# Substitutions in a minibinder against a molybdopterin synthase sulfur carrier subunit

The target was the molybdopterin synthase sulfur carrier subunit from Thermocladium.

Target sequence: MRIKVWFLATLFNLAGDLWINMAVPDGATINDLLQAISNIKPAVIHAVMDGERLKRDYIITVNGRDIAFLSGSMTVLREGDEVAIFPSLILS

Starting binder sequence: SRLAGSPEERRELLKSFIADMAEIRKSEGYDPDEARTPRLLLAAFVEALPPEELEGLSEEEREIVREALEFARRHPEDFGFFLRRVQ

Modelled complex:
């Protein structure tokens, strides 16, 4: 299945792309997507991850919804989902 | 919720989101519906900022902000979700 991934604000410079399409296995989770991203854009993953956990300074959304309100890193993706990664400096 | 960071850091971030949208608008095959997340995010960020932090934007930057706010107004359900995350 194909997923659109946005690298917004400060992540754009690290990624070298504002967005990409990724092919991932059917039933892939956010964790699987992050692993796939690490293979092609390791600088992005190094900046946003601490081990297997997303740093508190960053947000991941699926179709505009923060994965914290879904299943976190175990959130299941569907064909054509839009994932965005961006800094959380706005949030308290 | 209170805004994190200094006014200078927030302005840098605002400029970064505006630049993201400027880059999207230049893309061949630009489709307004494909750029939902960056538009809603920019709109939510602008709504959270003190009005004085929106001053000094260029005419092009103001147009980009206006377009994001108009898009958010046409998608109130999605925008409401983003507002809860940034406010």
């Amino acid at each position: 299945m194909r997923i659109k991934v946005w690298f917004l604000a400060t992540l754009f410079n690290l990624a070298g792309d504002l967005w990409i399409n990724m092919a991932v296995p059917d039933g892939a989770t956010i964790n699987d997507l992050l692993q796939a991203i690490s293979n092609i854009k390791p600088a992005v993953i190094h900046a946003v991850m601490d081990g297997e956990r997303l740093k508190r300074d960053y947000i991941i959304t699926v179709n505009g919804r923060d994965i914290a309100f879904l299943s976190g890193s175990m959130t299941v993706l569907r064909e054509g989902d839009e994932v965005a990664i961006f800094p959380s400096l706005i949030l308290s | 919720s209170r805004l994190a960071g200094s006014p200078e850091e927030r302005r840098e971030l605002l400029k970064s989101f505006i630049a993201d949208m400027a880059e999207i608008r230049k893309s061949e095959g630009y489709d307004p519906d494909e750029a939902r997340t960056p538009r809603l995010l920019l709109a939510a960020f602008v709504e959270a900022l003190p009005p004085e932090e929106l001053e000094g934007l260029s005419e092009e930057e103001r147009e980009i902000v206006r377009e994001a706010l108009e898009f958010a107004r046409r998608h109130p359900e999605d925008f409401g979700f983003f507002l809860r995350r940034v406010q």

All structures and binding effects described here, however plausible, were computed rather than measured.

## Leu13Phe

Replacing Leu13 in the binder's first helix with phenylalanine weakened the modelled interaction. Leucine had rested against target Leu89, and the ring kept that contact while also reaching Ala9 and Pro87. The added contacts did not explain the setback, although the rigid ring may have fitted less comfortably. The starting design remained the incumbent, the best design so far.

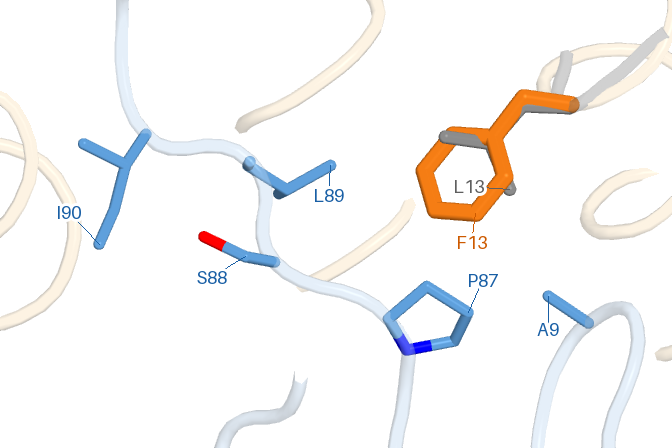
Leu13Phe is shown near target Ala9, Pro87 and Leu89, with the old side chain gray, the new one orange and target residues blue. Here and below, any dashes link polar atoms that lie close in one sampled model; a bond that most other predictions lack is treated as absent in the text.

## Leu41Val

Leu41Val, in the second helix, made binding more likely by the model. Leucine had touched target Phe86, whereas the shorter valine met both Phe86 and Leu8. Binder Arg10, Phe17 and Thr37 also gained contacts with target Leu89, Leu8 and Trp6, respectively. A compact hydrophobic side chain may have let the surfaces settle together. This candidate became the incumbent.

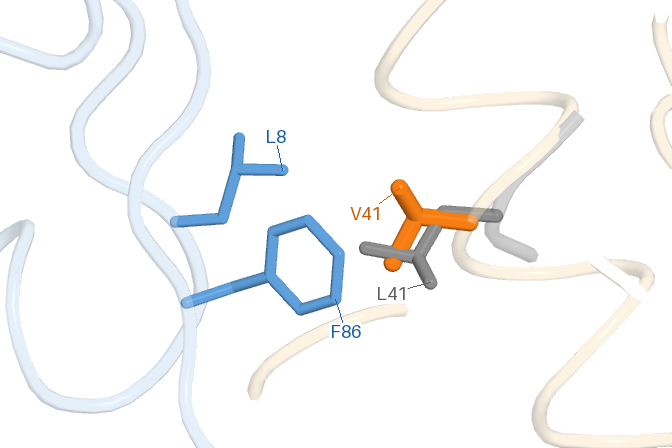
Leu41Val is shown with target Leu8 and Phe86.

## Phe17Leu and Asp20Asn

With Phe17Leu and Asp20Asn together in the first helix, the modelled interaction grew stronger. Phe17 had touched target Leu8, Ala9 and Phe86; leucine retained only Ala9. Asn20 preserved the aspartate's hydrogen bond to the target Ala9 backbone and its contacts with Leu8 and Leu18. Elsewhere, binder Glu34 gained a salt bridge to target Lys4, and binder Leu49 left target Leu89.

Less bulk at position 17 or removal of a charge from hydrophobic surroundings could have helped, but neither substitution was tested alone. Both were carried forward.

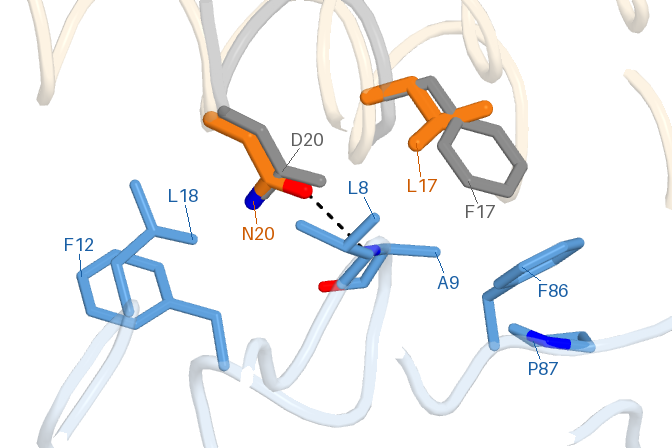
Phe17Leu and Asp20Asn are shown with target Leu8, Ala9, Phe12, Leu18 and Phe86.

## Val86Ile

Val86Ile, near the end of the binder's fourth helix, left the modelled interaction about the same. Both side chains lay against target Leu89, so the extra carbon apparently added little. The incumbent kept valine.

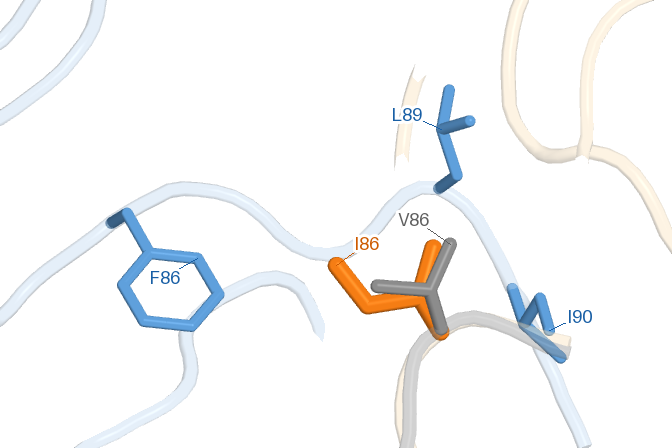
Val86Ile is shown near target Phe86, Leu89 and Ile90.

## Ala48Thr

The candidate carrying Ala48Thr in the second helix was about as likely to bind as the incumbent, by the model. Alanine had only grazed target Leu89, whereas threonine made fuller contact, as did binder Leu49. Binder Asn20, however, lost touch with target Leu8. The gains and loss may have balanced, and alanine stayed.

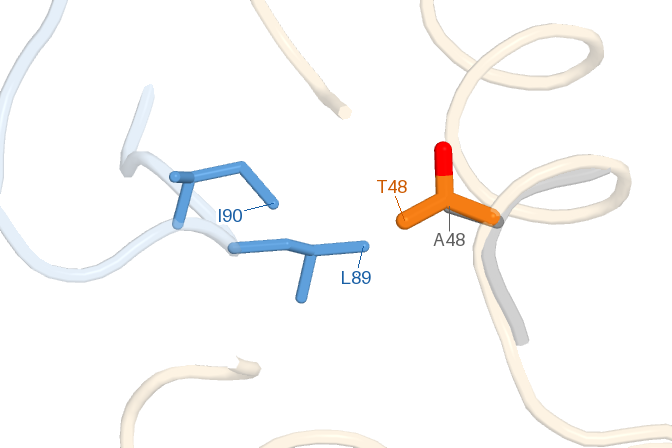
Ala48Thr is shown with target Leu89 and Ile90.

## Val86Leu

Val86Leu made no appreciable difference to predicted binding. Valine's contact with target Leu89 gave way to a light brush against Leu89 and Ile90. Binder Phe45 gained target Phe86, while binder Asn20 lost target Leu8. With valine, isoleucine and leucine faring alike, this position seemed indifferent to exact aliphatic shape. The incumbent stood.

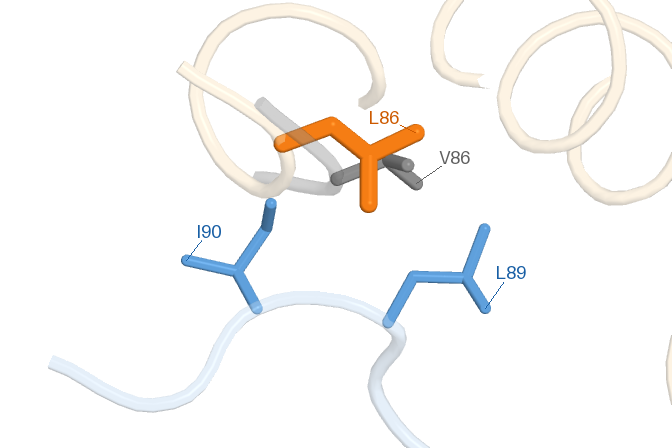
Val86Leu is shown with target Leu89 and Ile90.

## Glu34Pro

Glu34Pro, in the loop before the second helix, strengthened the modelled interaction. The glutamate's salt bridge to target Lys4 disappeared, and proline found no lasting partner. Binder Ala35 gained a contact with target Trp6, while binder Asn20 and Pro38 lost Leu8 and binder Glu23 lost Phe12 on the target.

These contacts alone did not account for the improvement. Proline restricts backbone rotation, so it may have steadied the loop in a useful shape. The substitution was carried forward.

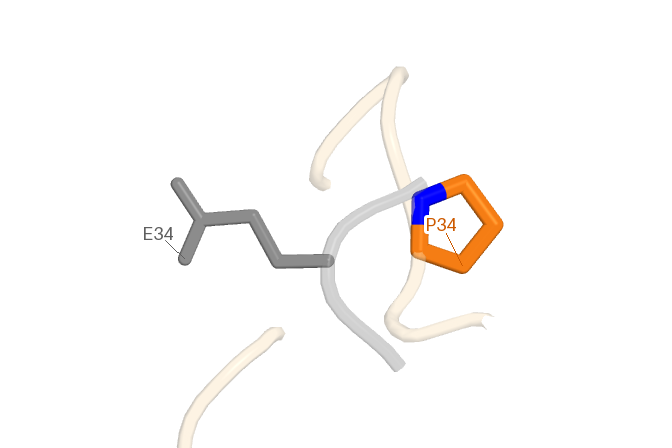
Glu34Pro is shown with the old binder laid onto the new pose and no target residue near enough to draw.

## Val41Ala

Trimming binder Val41 to alanine made the candidate far less likely to bind, by the model. Valine had bridged target Leu8 and Phe86, but alanine scarcely reached Leu8. New contacts from binder Pro38 to target Leu8 and binder Val86 to target Leu89 did not compensate. A lone methyl group probably left the hydrophobic space underfilled, and valine was retained.

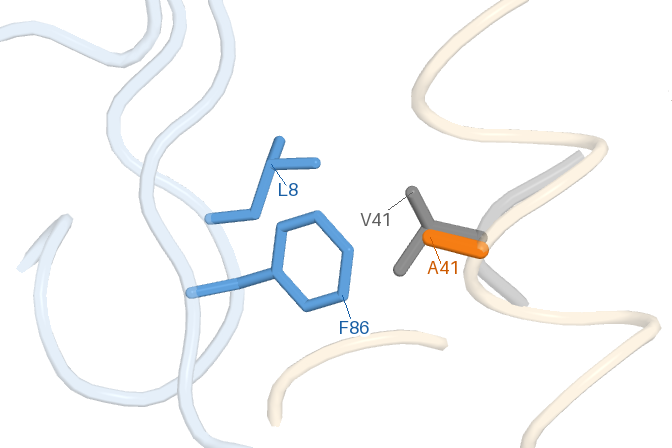
Val41Ala is shown with target Leu8 and Phe86.

## Asn20Val

The modelled interaction became much weaker when binder Asn20 was changed to valine. Asparagine had hydrogen-bonded to the target Ala9 backbone and touched Leu18; valine instead lay against Phe12. A new hydrogen bond from binder Ser16 to the target Thr10 backbone was no substitute. Valine's side chain cannot form hydrogen bonds, which suggested that the lost polar link mattered. Asparagine stayed.

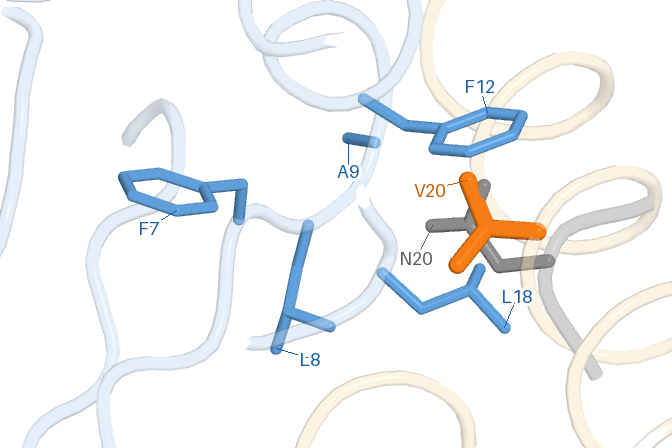
Asn20Val is shown near target Ala9, Phe12 and Leu18.

## Ala4Met

Ala4Met, in the binder's N-terminal loop, left the likelihood of binding essentially unchanged in the model. Methionine kept alanine's contacts with target Leu89 and Leu91 and added Asp57 and Ser88. The backbone-to-backbone hydrogen bond with target Leu89 also persisted and may have mattered more than side-chain size. The incumbent kept alanine.

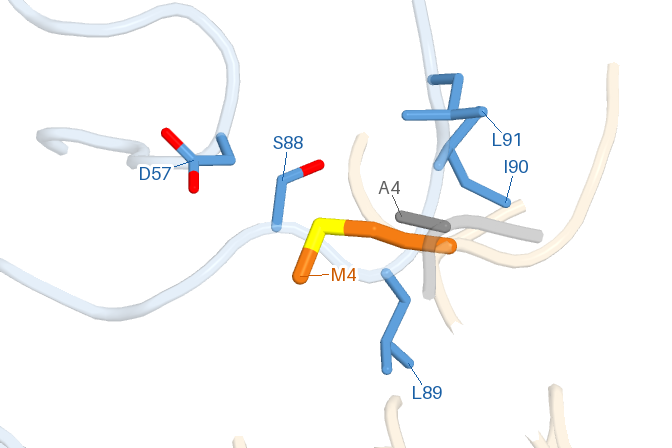
Ala4Met is shown with target Asp57, Ser88, Leu89 and Leu91.

## Val41Met

Val41Met sharply weakened the modelled interaction. Methionine still touched target Leu8 and Phe86, but binder Ala4 and Arg10 lost their side-chain contacts with target Leu89, and binder Thr37 lost target Trp6. The longer side chain may have propped the surfaces apart. Valine was retained, having now outperformed a smaller residue and two larger ones.

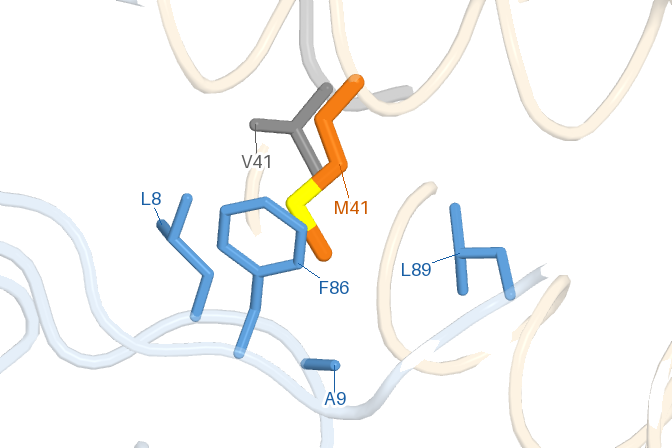
Val41Met is shown near target Leu8, Phe86 and Leu89.

## Phe81Arg

By the model, Phe81Arg in the fourth helix made binding neither more nor less likely. Arginine lay against target Arg65, as phenylalanine had, although this brought like charges together. Binder Pro38 also regained target Leu8. Water may have screened the repulsion between the flexible side chains. The incumbent was unchanged.

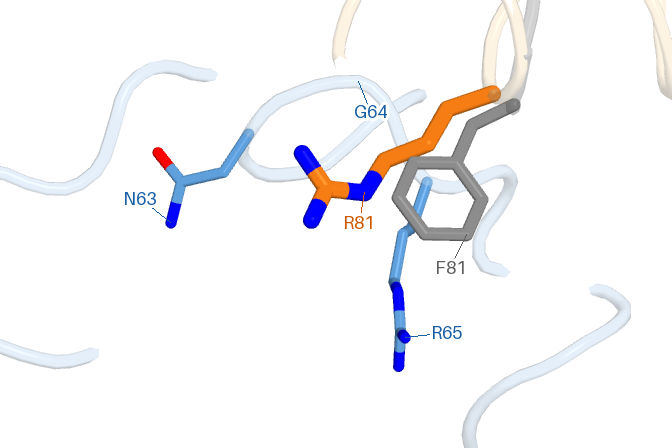
Phe81Arg is shown with target Asn63, Gly64 and Arg65.

## Asn20Ser

Serine in place of binder Asn20 made binding much less likely, by the model. The hydrogen bond to the target Ala9 backbone was lost, and serine only skimmed Ala9, Phe12 and Leu18. Binder Ser16 again bonded to the target Thr10 backbone. Polarity alone was apparently insufficient without the reach of asparagine or aspartate, and the incumbent kept asparagine.

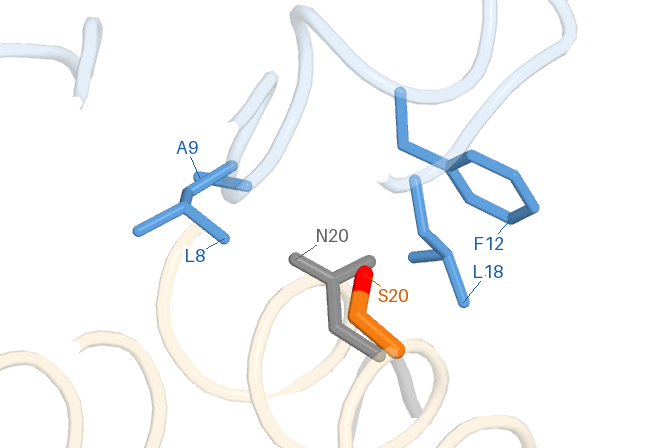
Asn20Ser is shown with target Leu8, Ala9, Phe12 and Leu18.

## Leu17Lys

With Leu17Lys in the first helix, the modelled interaction became far weaker. Leucine had rested against target Ala9, but the lysine candidate could not be placed reliably on the target, so its contacts were unknown. Burying a charge where leucine and phenylalanine had been accommodated was a plausible cause. Leucine stayed.

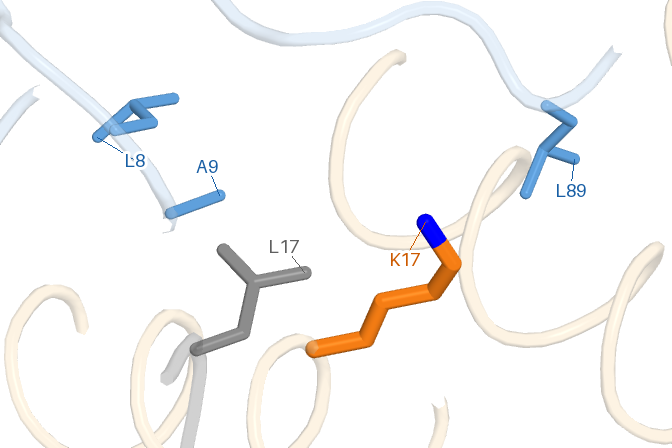
Leu17Lys is shown with target Leu8, Ala9 and Leu89.

## Phe82His

Phe82His, in the fourth helix, had little effect on the modelled interaction. Phenylalanine had touched target Gly64 and Phe86, whereas histidine made no persistent contact. Binder Phe81 shifted from target Arg65 to Phe86, and binder Arg85 lost its contact and salt bridge with target Asp66. Tolerance of these losses suggested that this helix contributed modestly. The incumbent stood.

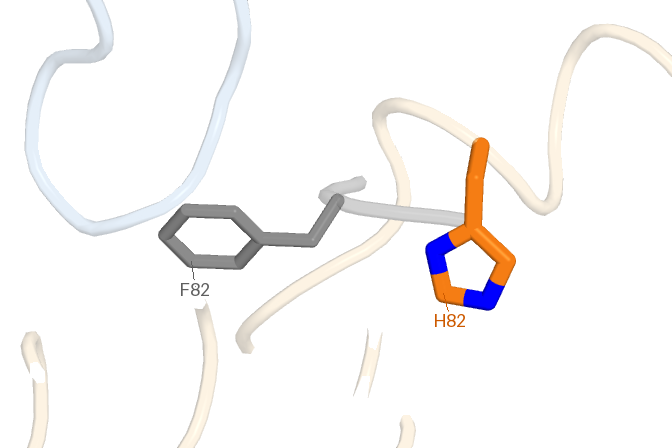
Phe82His is shown with the old binder superposed on the new pose and no target residue close enough to draw.

## Phe81Tyr

The Phe81Tyr candidate was about as likely to bind as the incumbent, by the model. Either ring lay against target Arg65, and the added hydroxyl found no new partner. As with arginine, the position appeared permissive, and phenylalanine was retained.

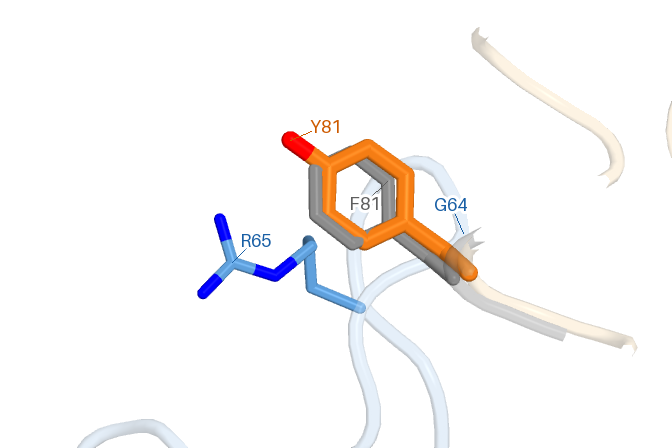
Phe81Tyr is shown with target Gly64 and Arg65.

## Glu12Lys

Reversing a charge in the first helix with Glu12Lys left the modelled interaction much as it was. Glutamate had touched target Thr10, while lysine had no stable contact with the target. That contact therefore seemed dispensable, but the substitution offered no advantage and was not kept.

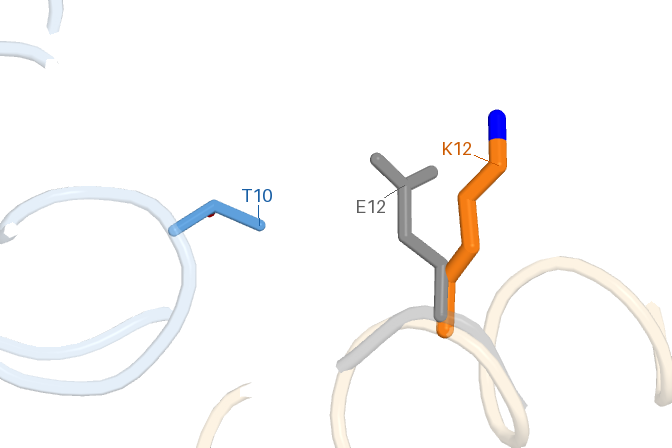
Glu12Lys is shown with target Thr10.

## Phe45Met

Phe45Met, in the second helix, lowered the likelihood of binding in the model. Phenylalanine had spanned target Phe86 and Leu89; methionine retained only Leu89, although binder Pro38 regained target Leu8. A flexible chain probably filled this space less well than a broad aromatic ring. The incumbent kept phenylalanine.

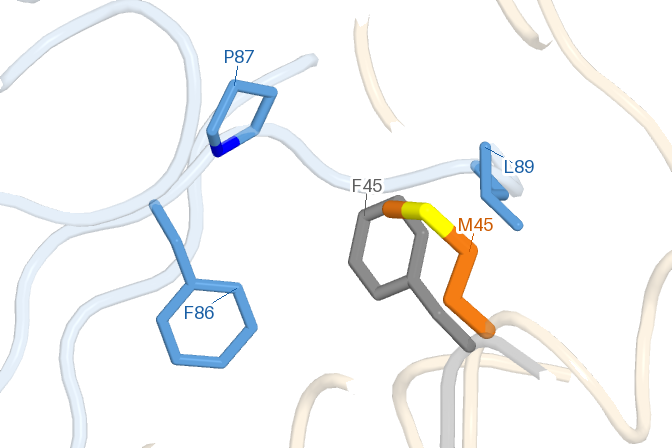
Phe45Met is shown with target Phe86, Pro87 and Leu89.

## Phe45Tyr

The modelled interaction grew stronger with Phe45Tyr. Tyrosine also gave up target Phe86 and kept Leu89, but it added a hydrogen bond to the target Pro87 backbone. Binder Leu13 gained target Leu89, and binder Leu17 and Pro38 gained target Leu8. The hydroxyl probably anchored the ring by satisfying the proline's carbonyl oxygen. This candidate became the incumbent.

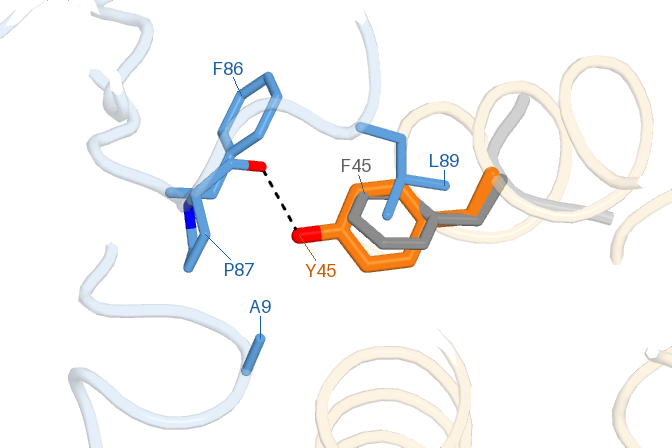
Phe45Tyr is shown with target Ala9, Phe86, Pro87 and Leu89.

## The final design

The best design combined Phe17Leu, Asp20Asn, Glu34Pro, Leu41Val and Phe45Tyr. By the model, it was far more likely to bind than the starting design, and its interface was predicted with confidence.

Final binder sequence: SRLAGSPEERRELLKSLIANMAEIRKSEGYDPDPARTPRLVLAAYVEALPPEELEGLSEEEREIVREALEFARRHPEDFGFFLRRVQ

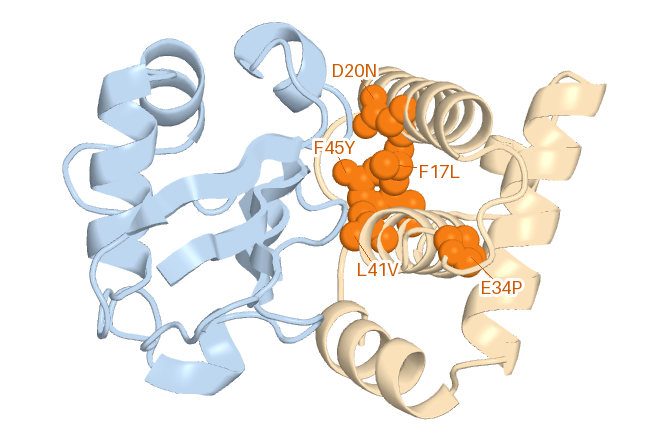
The final complex is shown with the target pale blue, the binder pale orange and the side chains that differ from the start as orange spheres.

## What the predictions favored

The predictions favored close coverage of the target's hydrophobic surface at Trp6, Leu8, Ala9, Leu18, Phe86 and Leu89, chiefly by the binder's first two helices. Binder position 41 called for a compact, branched side chain against target Leu8 and Phe86, with valine the best tried. Position 17 suited a hydrophobic residue, and position 13 preferred leucine to phenylalanine.

They also favored hydrogen bonds to the target backbone. Binder position 20 needed a polar side chain able to reach target Ala9, such as asparagine or aspartate, and position 45 did best with tyrosine bonded to target Pro87. Binder Arg2 and Ala4 added backbone bonds to target Leu91 and Leu89, although their importance was not isolated. Proline was preferred at binder position 34, even at the cost of a salt bridge.

The substitutions to avoid most, by the model, were alanine or methionine at binder position 41, valine or serine at 20, and lysine at 17; methionine at 45 carried a smaller penalty. Binder positions 4, 12, 48, 81, 82 and 86 tolerated the substitutions tried, but extra contacts there brought no predicted benefit.